The target is a response regulator receiver domain-containing protein from Xanthomonadaceae.

Target sequence: MNILLIEDDEIKGGQLHDFIAQAYPHATLRWERSFSSGLRSIVSAETFDALILDMSLPDNDLGEMDGSGEETFAGRDLLSQMKFRGVSIPTIVVTMFDNFGKGESRVSLEELGASLIRQFSPMLRGVVYYSIAKEGWRASLKKYLDALKGEL

Starting minibinder sequence: HKTKEEREKAAKEINKLEKIGDKQFKENLERLVKELPPKELIEKAKEQIEFLEEEIEKYERWVRKGNEGFKELIKNAKELKEVVKKVLKEAEKQ

Here is the predicted structure of the unmutated complex.
Amino acid sequence: MNILLIEDDEIKGGQLHDFIAQAYPHATLRWERSFSSGLRSIVSAETFDALILDMSLPDNDLGEMDGSGEETFAGRDLLSQMKFRGVSIPTIVVTMFDNFGKGESRVSLEELGASLIRQFSPMLRGVVYYSIAKEGWRASLKKYLDALKGEL
Amino acid sequence: HKTKEEREKAAKEINKLEKIGDKQFKENLERLVKELPPKELIEKAKEQIEFLEEEIEKYERWVRKGNEGFKELIKNAKELKEVVKKVLKEAEKQ
């Protein structure tokens, strides 16, 4: 199983990478750290069985760097770029719920997730709400990846 | 017949996309040219041009805000758009 991870945050990306490598030791895992490098991988000759796509806000306060500048928007743009090319890699969006921490932000995040599913299903298989402090994302991500592995 | 010559011209333009490294777009455009009737190909090509124009404008805004990593994507999107415009031109002759 070929897995592409697109995540610019080294802590979040490291946790995702290490979990996937441990849970799927026979998978090939590529970690791209920017929108631009992620898009280049997707549009190239390489094939992927799963995409794990970060929608979290960037560390960059200017919000303008490497597909992180409009982080939520850049993640949606990558899904649009795939659709534009007729590329249909099964995708799991991972988003950092703790970065939005407020009640209205949490409701907005759930509405964003529902909107993404409406717009990009069946390519978009699900949304995983990631938190550094909590472990629930591992079970959710494993559930989606196990389902994709069973489709192979 | 003239349709064969026009398809060969479209294929030549699409092959220019090899240098960009966007195999997925190249293969998708080849499939559309092969599979779609001229009217549908014209509509699809116009949709692709509109999408590319919107993406170029968006990426140019991001570059102006300091996101230098998008410069190559702008260059590539402009080249994709020019190829699609020529495919559109050939389809309009059919």

All structures and binding effects described here come from computation and would have to be checked by experiment.

## Mutant 1: Q48F and G69Y

The starting design is the first template. In it, Q48 on helix 3 lies against target F84, and G69 on helix 4 grazes target S36. With both made aromatic, the mutant is predicted to bind much worse. F48 still meets target F84 and Y69 still only grazes target S36, so the contacts do not explain the loss, and either substitution could be responsible.

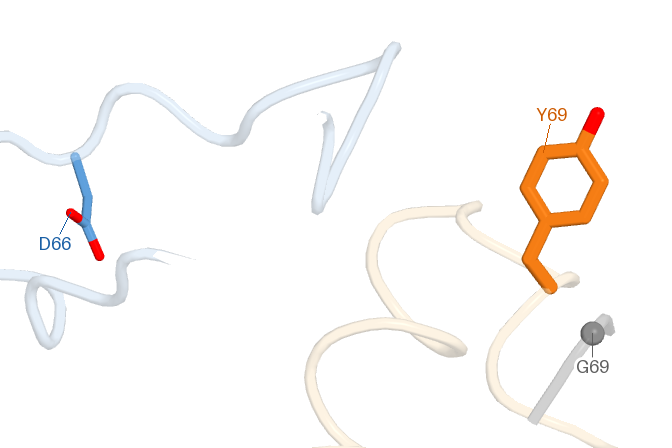
G69Y near target D66, with the old side chain in gray, the new one in orange and the target residue in blue. Dashes in these pictures mark polar contacts in a single prediction; the description keeps to bonds found in a majority of the models.

## Mutant 2: K65R and F70Y

Binder K65, on helix 3, brushes target E64, while F70, on helix 4, rests on target F35. The pair comes out far behind in the prediction. R65 just reaches target D66, Y70 only skims target F35 and A74, and binder W62 loses its packing against target A74. The added hydroxyl may unsettle this aromatic cluster, though its effect cannot be separated from the arginine's.

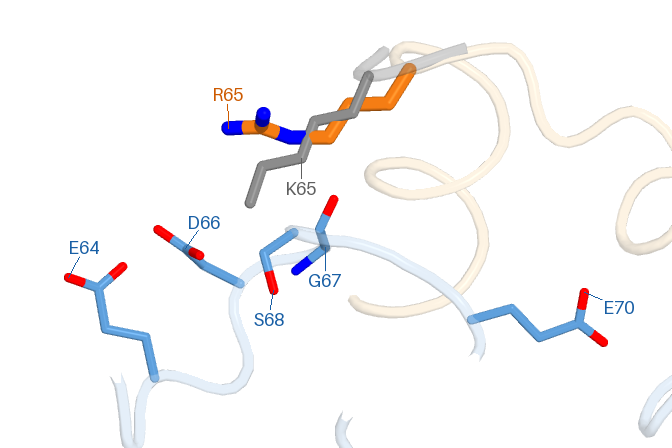
K65R with target E64, D66, G67, S68 and E70.

## Mutant 3: G21M and K65Y

G21 sits in a binder loop, in light contact with target V43 and S44, and K65 is at the edge of target E64. This mutant is a much poorer predicted binder. It cannot be placed reliably on the target, so there are no new contacts to interpret. The loop may need glycine's backbone freedom, but the bulky tyrosine could equally be the cause.

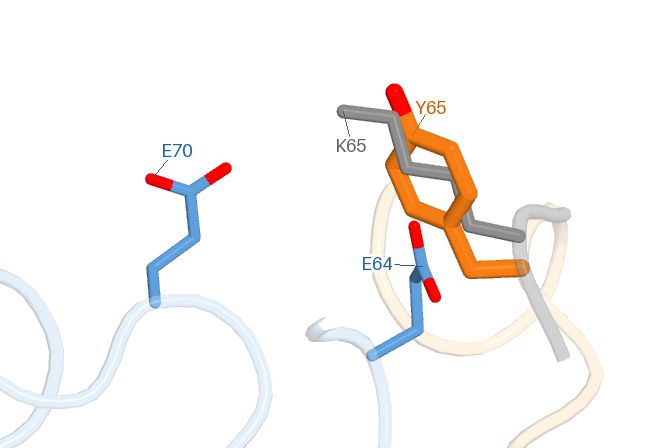
K65Y, laid onto the template's pose, with target E64 and E70.

## Mutant 4: Q24K and E55Q

Binder Q24, on helix 2, lies against target V43, R85 and V87, with hydrogen bonds to the backbone of target V43 and S44. E55, on helix 3, hydrogen-bonds to target Q81 but sits close to another acid, target D77. Together the substitutions are predicted to strengthen binding, and this mutant becomes the template.

K24 keeps the old contacts and adds hydrogen bonds to the backbone of target I42 and E46, while Q55 retains the bond to target Q81. A lysine amine suits the exposed carbonyls at the end of a helix, and a neutral amide should relieve repulsion from target D77. Either or both may account for the gain.

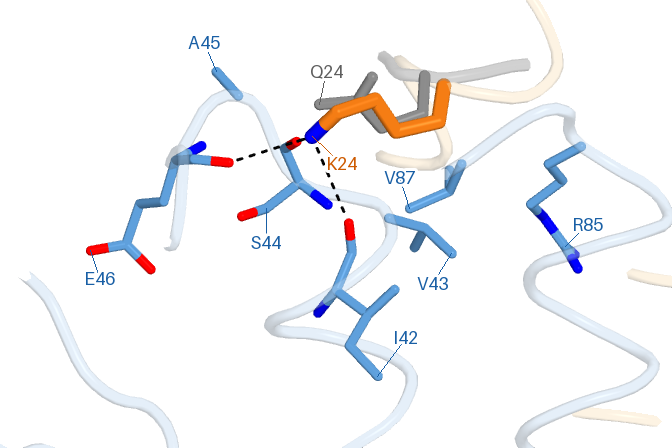
Q24K with target I42 through E46, R85 and V87.

## Mutant 5: K23R and K58E

Binder K23, on helix 2, shares a main-chain hydrogen bond with target V43 and leans on target A45. K58, on helix 3, forms a salt bridge with target D77. The mutant is predicted to bind much worse than the new template. R23 preserves its contacts and adds target S44, but E58 now faces a like charge, and binder Y59 stops packing against target D77. The charge reversal is the likelier cause, although it is not tested alone.

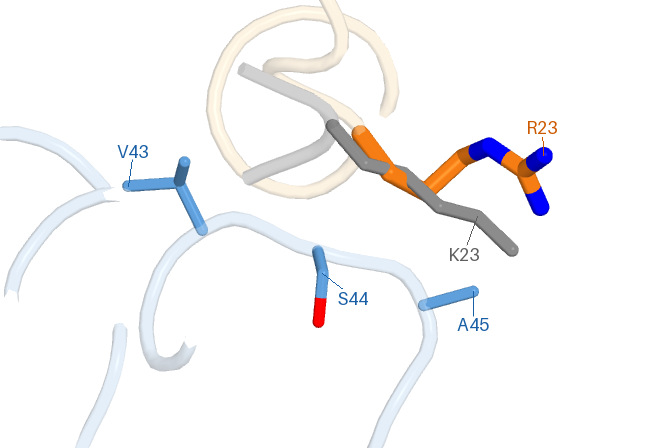
K23R with target V43, S44 and A45.

## Mutant 6: K26A

K26, on binder helix 2, has no lasting contact with the target. Trimming it to alanine leaves predicted binding about the same, and the template is kept. A26 makes no steady contact either, which suggests that this side chain contributes little to the interface.

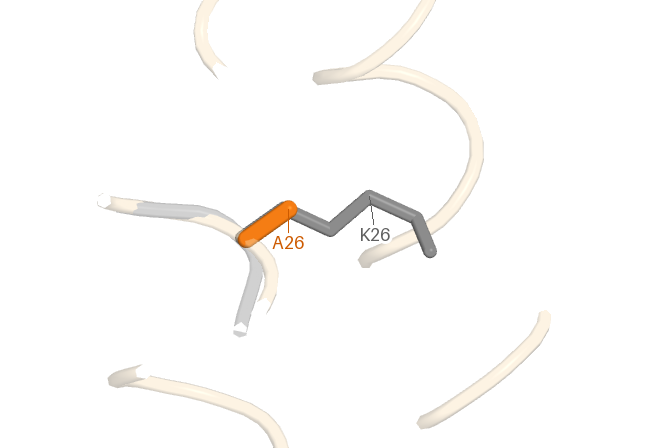
K26A, with no target residue near enough to be drawn.

## Mutant 7: D22Y and N67Q

Both positions are in binder loops. D22 nestles against target V43 and R85, forming a salt bridge with the arginine, and N67 brushes target D59. The mutant comes out far behind in the prediction. The binder adopts a different pose, in which neither new residue holds a contact. Losing the salt bridge plausibly frees an anchor, though N67Q may contribute.

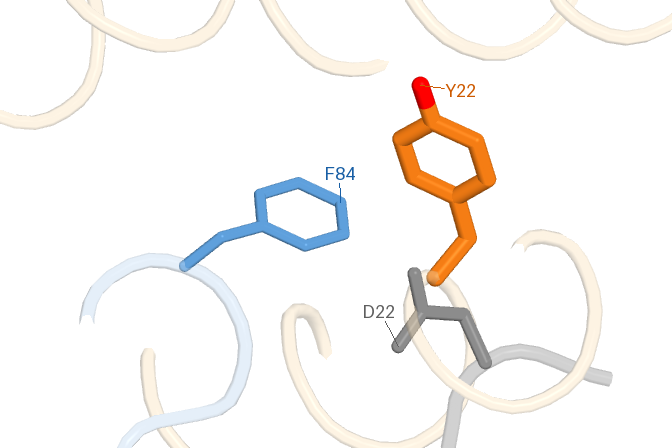
D22Y near target F84, with the old binder laid onto the new pose.

## Mutant 8: E72N

E72, on binder helix 4, makes a salt bridge with target R40. The asparagine mutant comes out roughly level in the prediction and is not carried forward. N72 has no regular partner on the target, so the bridge seems dispensable, perhaps because water competes well for these charges.

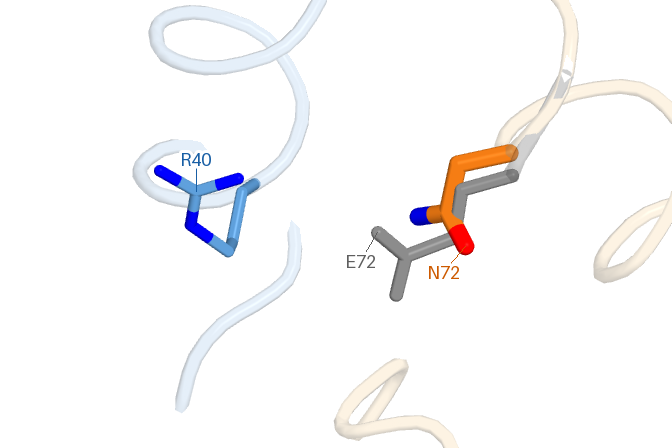
E72N with target R40.

## Mutant 9: Q55T

The template's Q55 hydrogen-bonds to target Q81 from helix 3. With threonine here, the mutant is predicted to bind better, and it becomes the template, carrying K24 along. T55 keeps the hydrogen bond, and binder Y59, one turn away, now also rests on target F35. The shorter neutral side chain may give the tyrosine room to settle while still satisfying the same polar partner.

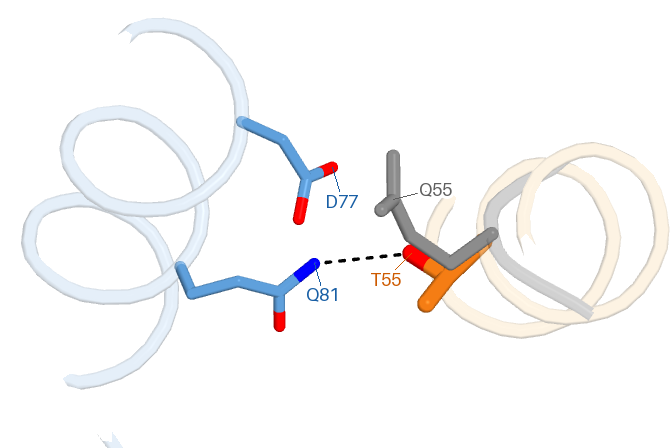
Q55T with target D77 and Q81.

## Mutant 10: I56L and F70A

Binder I56, on helix 3, makes no consistent target contact, whereas F70 lies on target F35. Predicted binding is essentially unchanged, and the template stays. Neither L56 nor A70 engages the target, but their neighbours rearrange. Binder K58 and W62 gain packing against target D77 and F35 respectively, and the backbone of binder G69 bonds to target S36. Meanwhile, binder Y59 loses its bond to target Q81, and binder L73 leaves target L39. These shifts may roughly cancel.

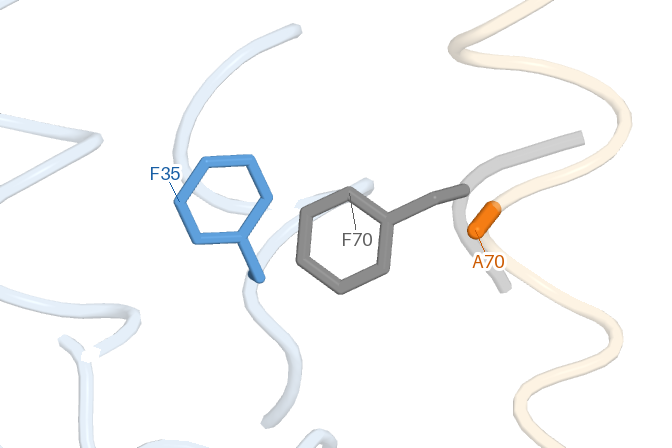
F70A with target F35.

## Mutant 11: K24A and F51I

Binder K24 bonds to the target backbone and lies along target V43, R85 and V87. F51, on helix 3, covers target S80, Q81 and F84. The two substitutions are predicted to weaken binding greatly. No dependable binding arrangement emerges, so new contacts cannot be read. Shrinking two well-connected side chains probably removes too much of the interface, though the share of each is unknown.

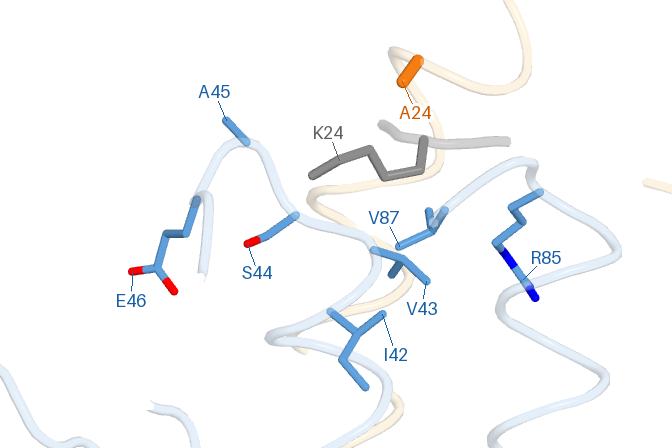
K24A, laid onto the template's pose, with target I42 through E46, R85 and V87.

## Mutant 12: N67H

In the current template, loop residue N67 has no steady hold on the target. The histidine mutant is predicted to bind about as well, and it is not adopted. H67 reaches target D59 and L62, binder K58 picks up target T72, and binder F70 picks up target P58. These extra contacts are with target loops that may be too mobile to offer much.

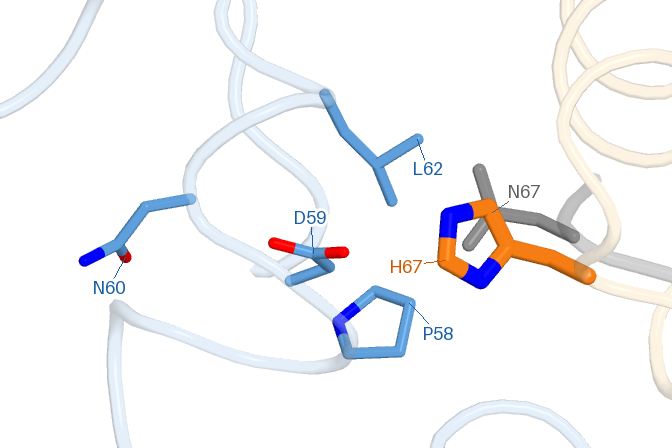
N67H with target P58, D59, N60 and L62.

## Mutant 13: L52Q

L52, on helix 3, is one of the binder residues surrounding target F84. Glutamine makes little difference to predicted binding, so the template keeps leucine. Q52 has no stable contact and binder F25 also lets go of target F84, but binder Q48 gains a hydrogen bond to that residue's backbone. The new bond may offset the lost packing.

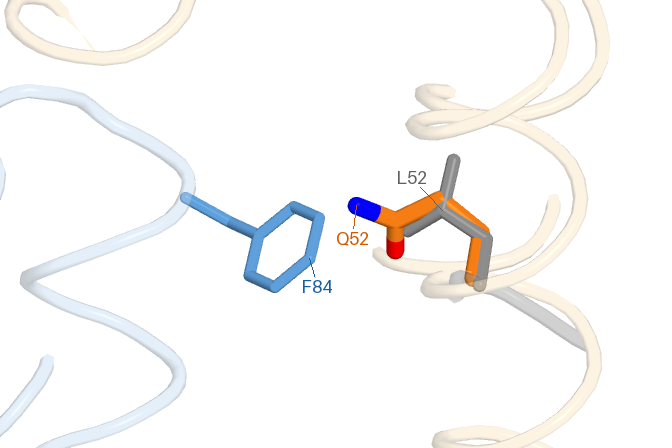
L52Q with target F84.

## Mutant 14: N28S

N28, on binder helix 2, sits against target R85. The serine mutant is a comparable predicted binder, and the template is unchanged. S28 only just reaches the arginine. Binder D22, K24 and F25 also contact it in the template, which may explain why this position can be shortened.

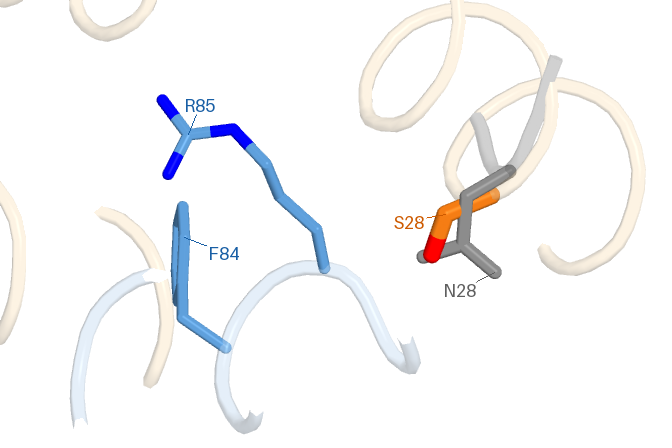
N28S with target F84 and R85.

## Mutant 15: K65S

In this template, K65 makes glancing contact with target N60, D61 and M65. Serine comes out about even in the prediction and is not retained. S65 has no persistent contact, so neither the length nor the positive charge of lysine appears necessary.

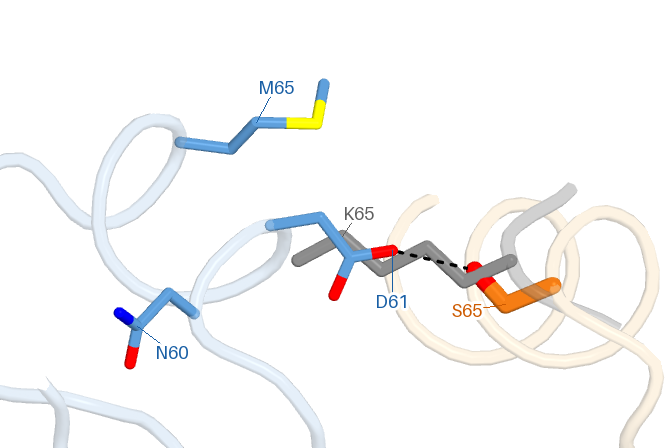
K65S with target N60, D61 and M65.

## Mutant 16: K65E

The same binder lysine, skimming target N60, D61 and M65, now becomes glutamate. This mutant is predicted to bind worse, and the template stands. E65 finds no steady partner, and the distant binder K24 loses its packing against target R85. Since serine is tolerated, the added negative charge is the likely problem: the nearby target loop is acidic, carrying D59, D61, E64 and D66.

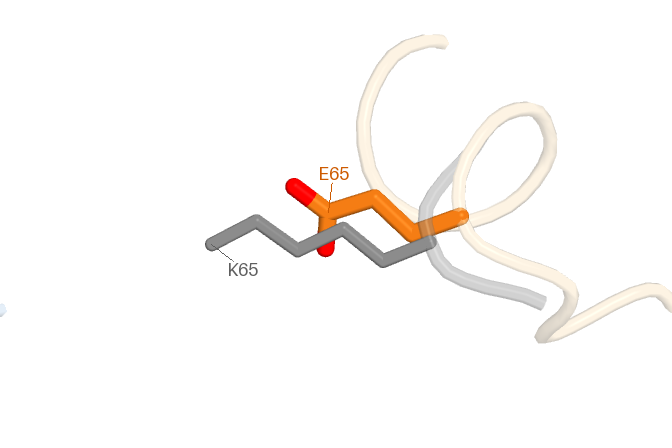
K65E, with the old binder laid onto the new pose and no target residue near enough to be drawn.

## The resulting design

The best design overall is mutant 9. It differs from the start by Q24K and E55T, is a better predicted binder, and has a confidently modelled interface.

Final sequence: HKTKEEREKAAKEINKLEKIGDKKFKENLERLVKELPPKELIEKAKEQIEFLEETIEKYERWVRKGNEGFKELIKNAKELKEVVKKVLKEAEKQ

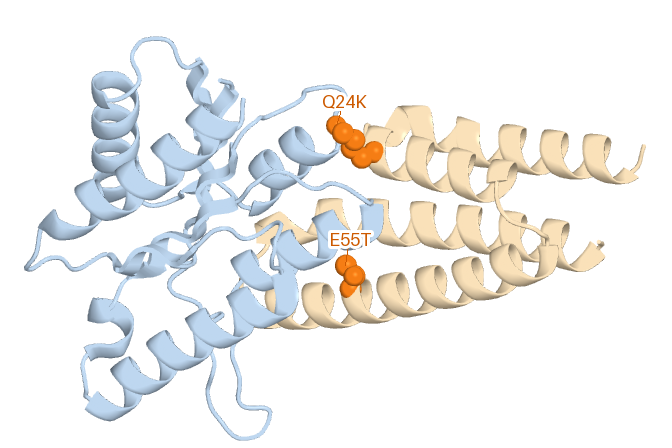
The whole final complex, with the target in pale blue, the binder in pale orange and the side chains from Q24K and E55T as orange spheres.

## What this target wants from a binder

The predictions favor an anchor at binder positions 22 to 25. An aspartate at 22 pairs with target R85, the backbone at 23 and 24 bonds to target V43, and a lysine at 24 reaches the backbone of target S44 and E46. Alongside, the aromatic rings of binder F25 and F51 cover target F84. The evidence for positions 22, 24 and 51 comes from paired substitutions, so their individual importance is inferred.

Opposite target D77 and Q81, the predictions favor a small, neutral hydrogen-bonding residue at binder position 55, with threonine the best tried, supported by a positive K58 and by Y59, which bonds to both. Binder W62, F70 and L73 extend the packing over target A74, F35 and L39, although F70 can become alanine when I56L accompanies it. Binder positions 26, 28, 52, 67 and 72 each tolerate the single substitution tried.

The predictions argue against acidic binder residues at 55 and 58, near target D77, and at 65, near the target's acidic loop. Bulky replacements for binder G21 or G69, and the substitutions Q48F and F70Y, also deserve caution, since each appears only in a double mutant predicted to bind much worse.